An aspartate in an Asp-Thr-Gly motif, the signature of aspartic peptidases, is the most distinctive residue of this site on a Peptidase A2 domain-containing protein from Bacteroidota. The binder designed against it was a nanobody. All structures and outcomes here were computed, with no affinity measurements behind them.

Target sequence: MAKIPVELIELEHHNYHLLVQGKFEDGEKGYWIIDTGASKTVFDKKLEQYYTLVEPASDEEYQSAGISEGMVETGVGELQAMAFGKLKIKAQKVALINLEHVNEIYRKYRDVRICGLLGSDLLKKYQCVIDYKYETISFSRPRK

Starting nanobody: EVQLVESGGGLVQAGGSLRLSCVASGINLENRLLAWYRQPPGNERDWVATILPQLRFYADSVKGRFTVSRDNAKNTLYLQMNSLEPEDTATYYCWDSDYNIWGQGTLVTVSS

Numbering runs sequentially along each chain, without an antibody scheme. In the starting model, the binder's CDR2 loop lay beside that aspartate, Asp35, while residues from all three CDRs and the framework gathered around target His101. Each trial began from the best design so far, the parent sequence.

With Leu55Phe in CDR2, the binder was expected to bind less tightly. The leucine had nestled among target His17, Ile33, Asp35 and Leu117. A rigid ring may have been too bulky there, but the variant could not be placed reliably enough to tell. Leucine stayed.

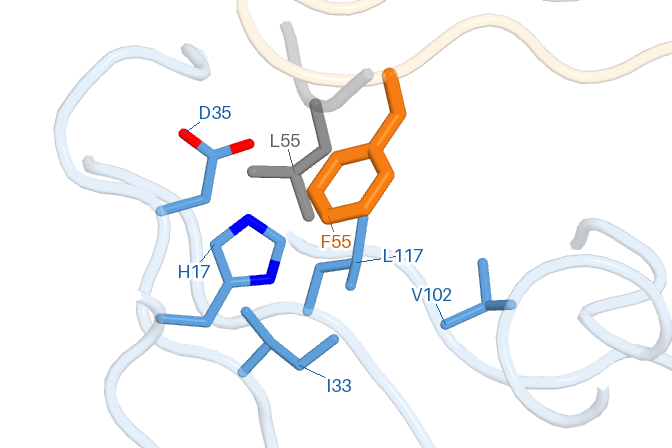
Leu55Phe near target His17, Ile33, Asp35 and Leu117, with the old side chain gray, the new one orange and target residues blue. Throughout, dashed lines are the polar contacts of just the one model drawn; the discussion ignores those that don't recur across predictions.

Compared with the parent sequence, the binder carrying Gln54Ser in CDR2 showed a gain in predicted affinity. Glutamine had only rested against target Gly37; serine kept that contact and hydrogen-bonded to Asp35. A short hydroxyl side chain probably suited the nearby carboxylate. Although hydrogen bonds to target Glu73 and His101 were lost elsewhere, the replacement was carried forward.

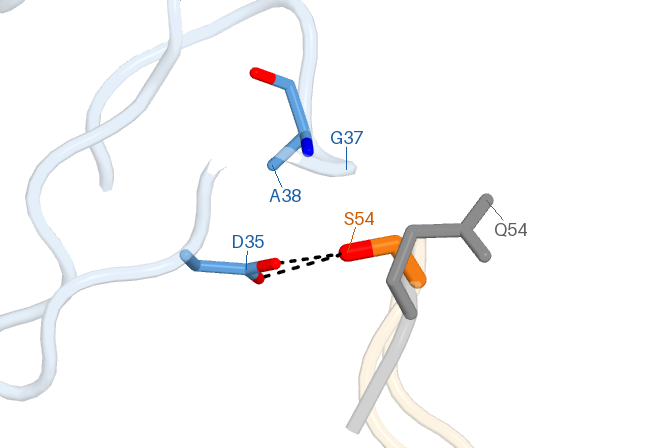
Gln54Ser beside target Asp35, Gly37 and Ala38.

Under Leu33Lys in CDR1, computed affinity fell sharply. Leucine had lain against target Ile97 and His101, and no trustworthy arrangement emerged for the variant. Pushing a charge into a largely nonpolar contact was a plausible cause. The replacement was dropped.

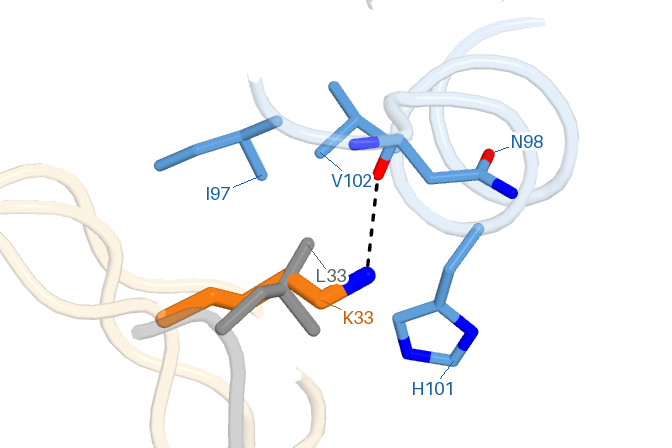
Leu33Lys near target Ile97, Asn98, His101 and Val102.

Back in CDR2, Ser54Lys weakened predicted binding. Lysine still touched target Gly37, but it gave up the hydrogen bond to Asp35 and formed no salt bridge in return. An opposite charge was apparently no substitute for a well-placed hydroxyl, and serine remained.

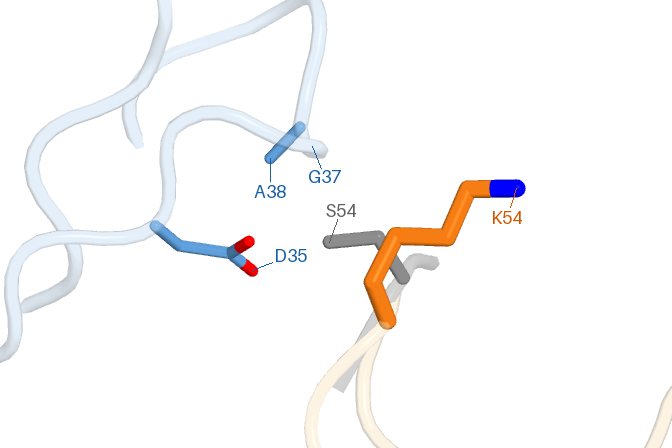
Ser54Lys beside target Asp35, Gly37 and Ala38.

Next came Pro53Lys in CDR2 versus the parent sequence: the variant was predicted to bind far tighter. Proline had touched target Ile97, whereas lysine stretched across Ala38, Val42 and Leu117, presumably using its hydrocarbon stem. In CDR1, binder Asn28 gained a backbone hydrogen bond to target Glu73, and binder Asn31 reached target Ser68 and Met71. Removing proline may also have let the loops settle differently. This became the parent sequence.

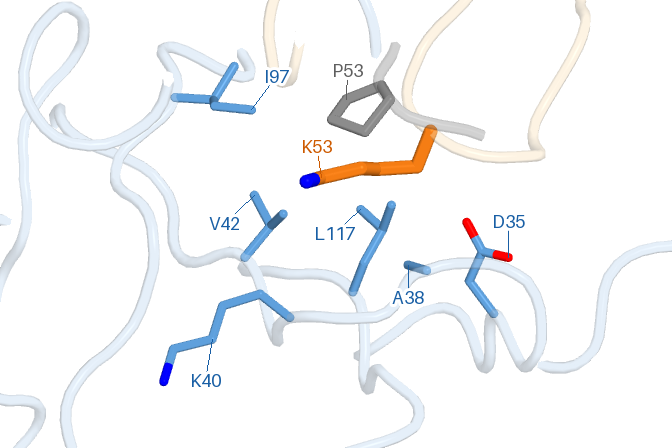
Pro53Lys among target Ala38, Val42, Ile97 and Leu117.

Had Asn31Glu been adopted in CDR1, the target would have been held about equally tightly, according to the prediction. Both side chains hydrogen-bonded to target Ser68 and touched Met71. Glutamate's extra contact with Gly70 brought no evident benefit, so asparagine stayed.

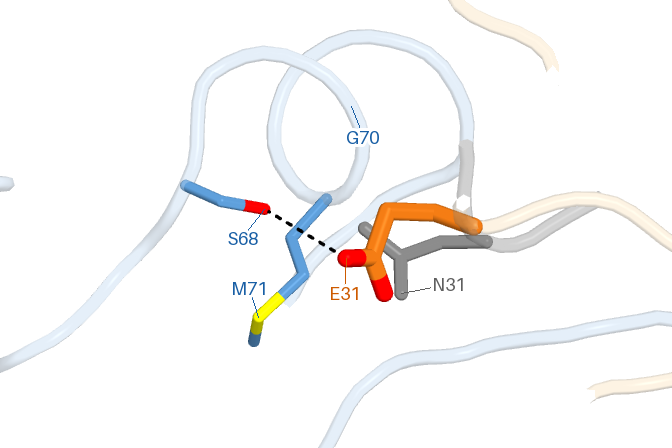
Asn31Glu near target Ser68, Gly70 and Met71.

With Arg32Gly in CDR1, the binder was expected to bind about as tightly as before. Glycine lost arginine's contact with target Thr74, and the salt bridge from binder Asp98 to target Lys45 also disappeared. Neither seemed essential, but the parent sequence was kept.

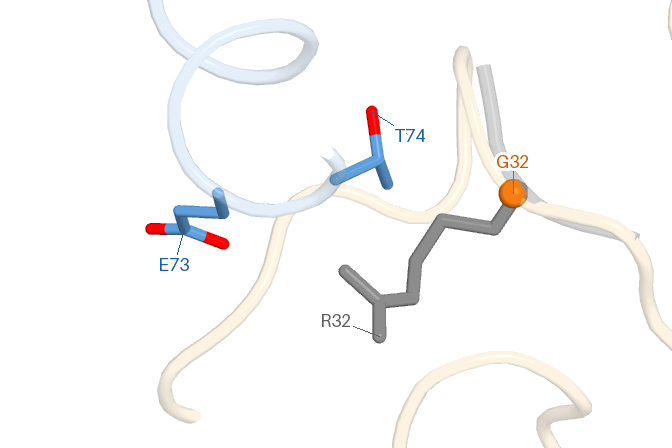
Arg32Gly near target Glu73 and Thr74.

Relative to the parent sequence, a binder combining Ser54Tyr and Arg56Leu in CDR2 with Trp95Leu in CDR3 showed a large loss of predicted affinity. Tyrosine forfeited serine's hydrogen bonds to target Asp35 and Gly37, and binder Leu95 lacked tryptophan's contact with target His101. Position 56 kept its backbone bond to target Asn15. The binder also shifted and shed CDR1 contacts. No single replacement could be blamed, and all were discarded.

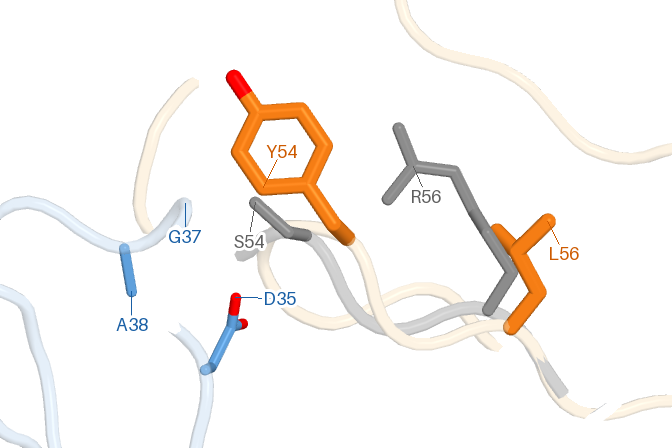
Ser54Tyr and Arg56Leu with target Asp35, Gly37 and Ala38.

Under Phe57Met in CDR2, modelled affinity held roughly steady. Methionine preserved the contacts with target Leu11, His17 and Ile105 and traded Tyr106 for Val102. This patch seemed to accept hydrophobic bulk with or without a ring. Phenylalanine was retained.

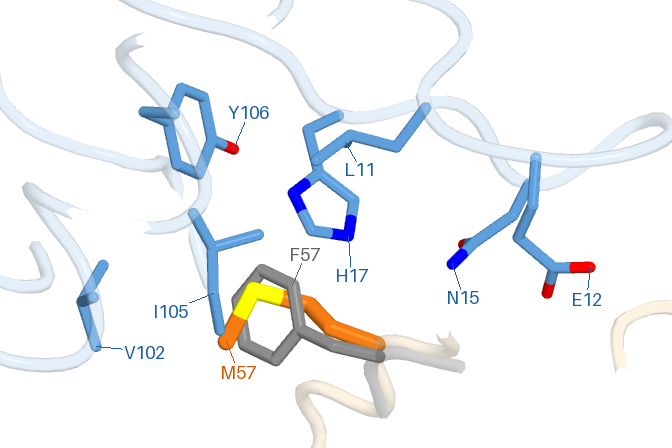
Phe57Met among target Leu11, His17, Val102, Ile105 and Tyr106.

In CDR1, Leu33Arg greatly weakened predicted binding. Arginine still touched target His101 and added a hydrogen bond to the backbone of Asn98, but the loop lost its hold on target Ser68, Met71 and Glu73. As with lysine, a long, positive side chain appeared to fit poorly here, and it was rejected.

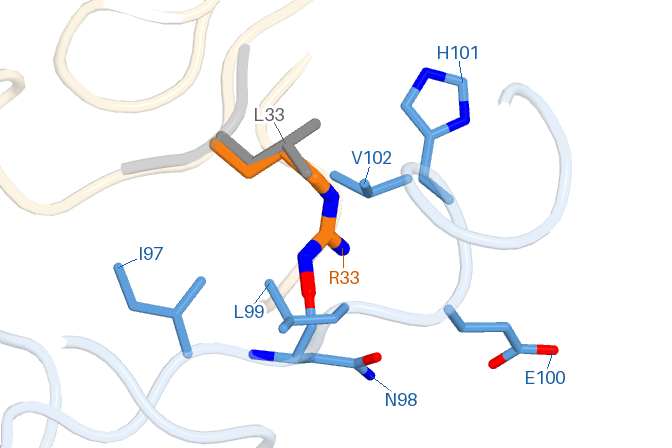
Leu33Arg near target Ile97, Asn98 and His101.

Then came Asn28Ile and Leu33Val in CDR1, with Asp98Glu in CDR3, versus the parent sequence: the variant was predicted to bind tighter. Isoleucine kept the backbone bond to target Glu73 and extended its packing from Gly70 to Glu69 and Glu73. Valine touched target Val102 as well as His101, and the longer glutamate reached target Thr74 while preserving the Lys45 salt bridge. Broader packing may explain the gain, though the individual shares were unknown. All three were carried forward.

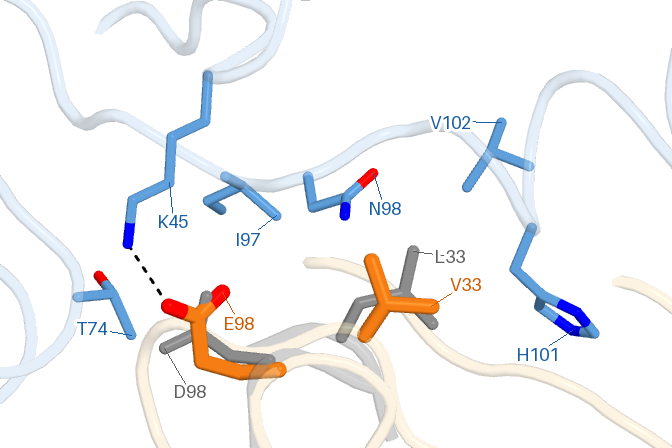
Leu33Val and Asp98Glu with target Lys45, Thr74, His101 and Val102.

Had Leu55Tyr been adopted in CDR2, the predicted hold on the target would have been weaker. Tyrosine gained a hydrogen bond to the backbone of target Ile34 but left Leu117, and neighboring binder residues lost backbone bonds to target Asn15 and Glu12. Despite new contacts elsewhere, a ring again seemed awkward in this pocket. Leucine stayed.

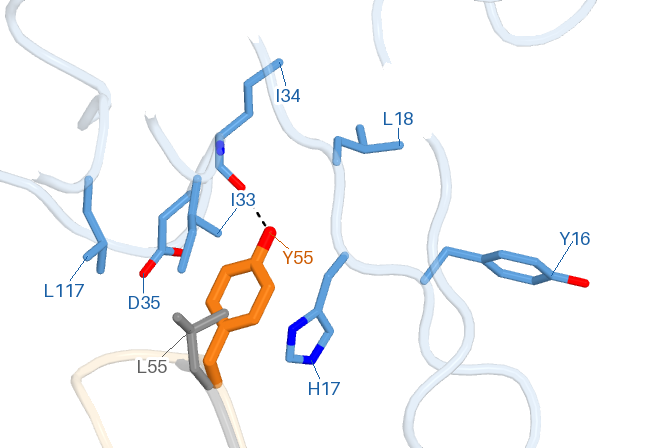
Leu55Tyr among target His17, Ile33, Ile34, Asp35 and Leu117.

With Leu55Ile, the binder was expected to bind roughly as tightly. Isoleucine, similar in size and just as nonpolar, met the same target residues: His17, Ile33, Asp35 and Leu117. The parent sequence was unchanged.

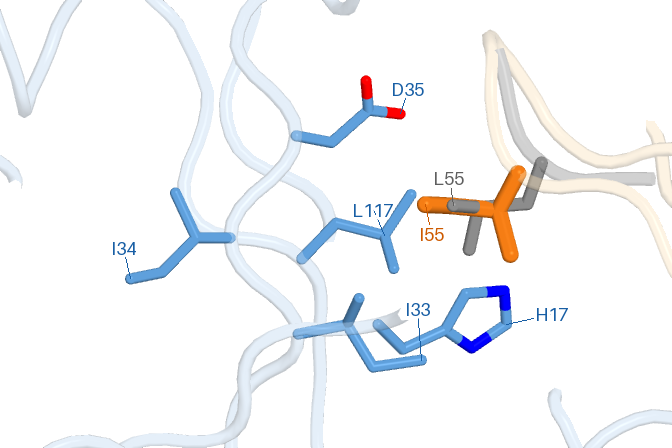
Leu55Ile among target His17, Ile33, Asp35 and Leu117.

Against the parent sequence, the binder carrying Ile28Arg and Asn31Ser in CDR1 plus Leu52Trp in CDR2 showed a loss of computed affinity. Arginine touched only target Met71, abandoning Glu69, Gly70 and the backbone bond to Glu73. Serine lost asparagine's bond to target Thr74 and merely grazed Ile97. Tryptophan kept target Leu117 and exchanged Ile97 for Val42, Leu99 and Val102. A loosened CDR1 was a likely cause, and the set was dropped.

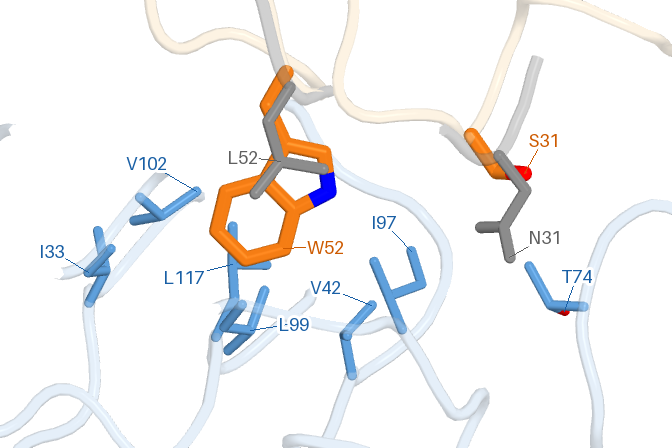
Leu52Trp and Asn31Ser with target Val42, Thr74, Ile97, Leu99 and Leu117.

Under Leu52Trp, Lys53Ile and Tyr58Glu, all in CDR2, predicted affinity stayed about level. Tryptophan again spread over the hydrophobic patch, while isoleucine kept target Ala38 and Leu117 but lost Val42. Glutamate preserved the backbone bond to target Glu12, yet brought two negative charges close together. Gains and costs may have cancelled, and none of the three was kept.

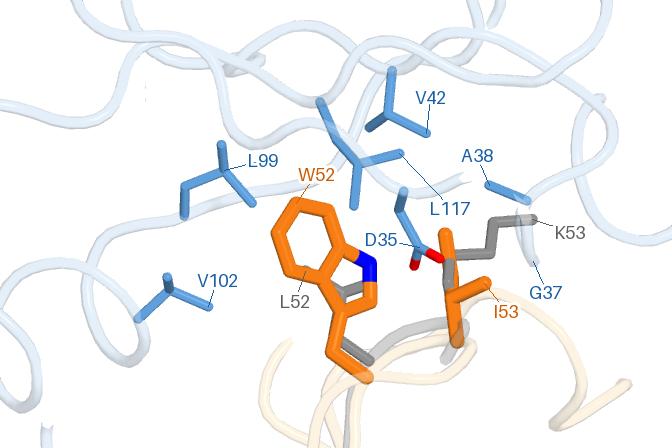
Leu52Trp and Lys53Ile with target Ala38, Val42, Leu99, Val102 and Leu117.

Also in CDR2, Leu55Lys left predicted binding essentially as it was. Lysine lost target Leu117 but still lay against His17, Ile33 and Asp35, and it hydrogen-bonded to the backbone of Ile34. Its slim, flexible chain may have fitted where rings struggled. The parent sequence stood.

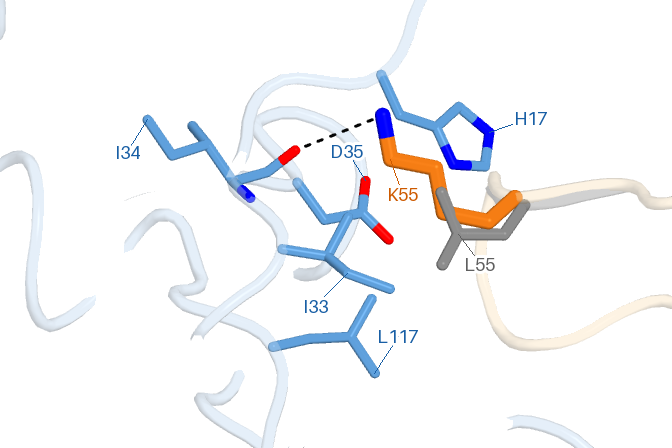
Leu55Lys among target His17, Ile33, Ile34, Asp35 and Leu117.

As for Asn31Ser alone versus the parent sequence, the two were predicted to bind about the same. Serine kept only target Met71, giving up Gly70, Ile97 and the bond to Thr74, and was not adopted. Its tolerance here, with that of Leu52Trp in another combination, pointed toward Ile28Arg in their shared trial, although that replacement was never tested alone.

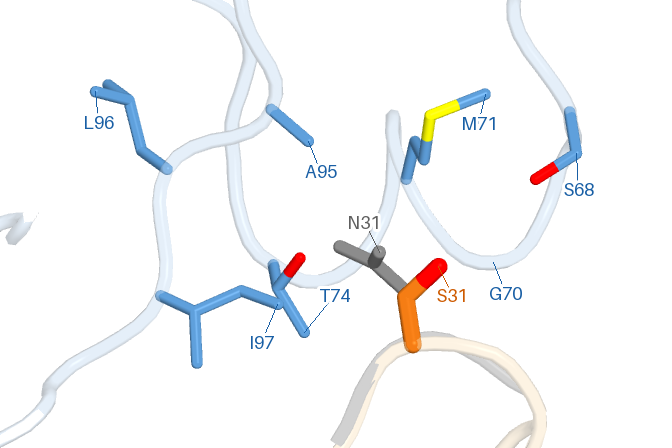
Asn31Ser near target Gly70, Met71, Thr74 and Ile97.

The best design overall carried Asn28Ile, Leu33Val, Pro53Lys, Gln54Ser and Asp98Glu. It had a confidently modelled interface and was predicted to bind far more tightly than the starting nanobody.

Final sequence: EVQLVESGGGLVQAGGSLRLSCVASGIILENRVLAWYRQPPGNERDWVATILKSLRFYADSVKGRFTVSRDNAKNTLYLQMNSLEPEDTATYYCWDSEYNIWGQGTLVTVSS

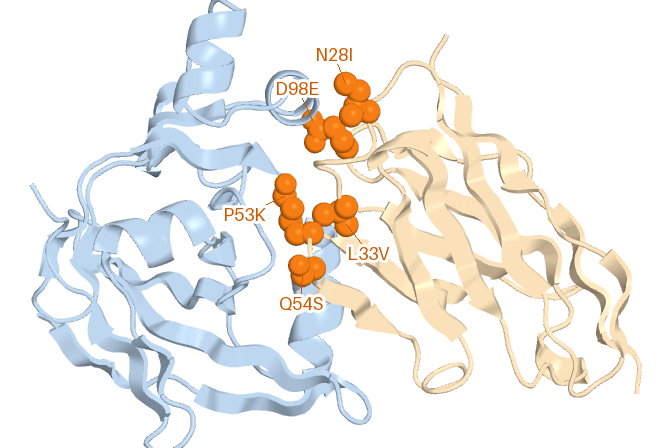
The final complex, with the target pale blue, the binder pale orange and side chains that differ from the start as orange spheres.

The predictions favored a binder anchored by CDR2 around target Asp35. That meant a small hydrogen-bonding serine at binder position 54 and, at 53, a side chain able to lie along target Ala38 and Leu117 in place of proline. Binder position 55 accepted leucine, isoleucine or lysine, and 57 accepted hydrophobic phenylalanine or methionine.

Outside that loop, the favored binders placed leucine or valine at position 33 against target His101. Isoleucine at binder 28 and glutamate at 98 were supported only as part of a combination, while positions 31 and 32 tolerated the single replacements tried.

The predictions argued against lysine or arginine at binder position 33, aromatic rings at 55 and long side chains at 54. They also suggested avoiding changes that pull CDR1 away from the target's Ser68 to Glu73 stretch, even when a new hydrogen bond appears elsewhere.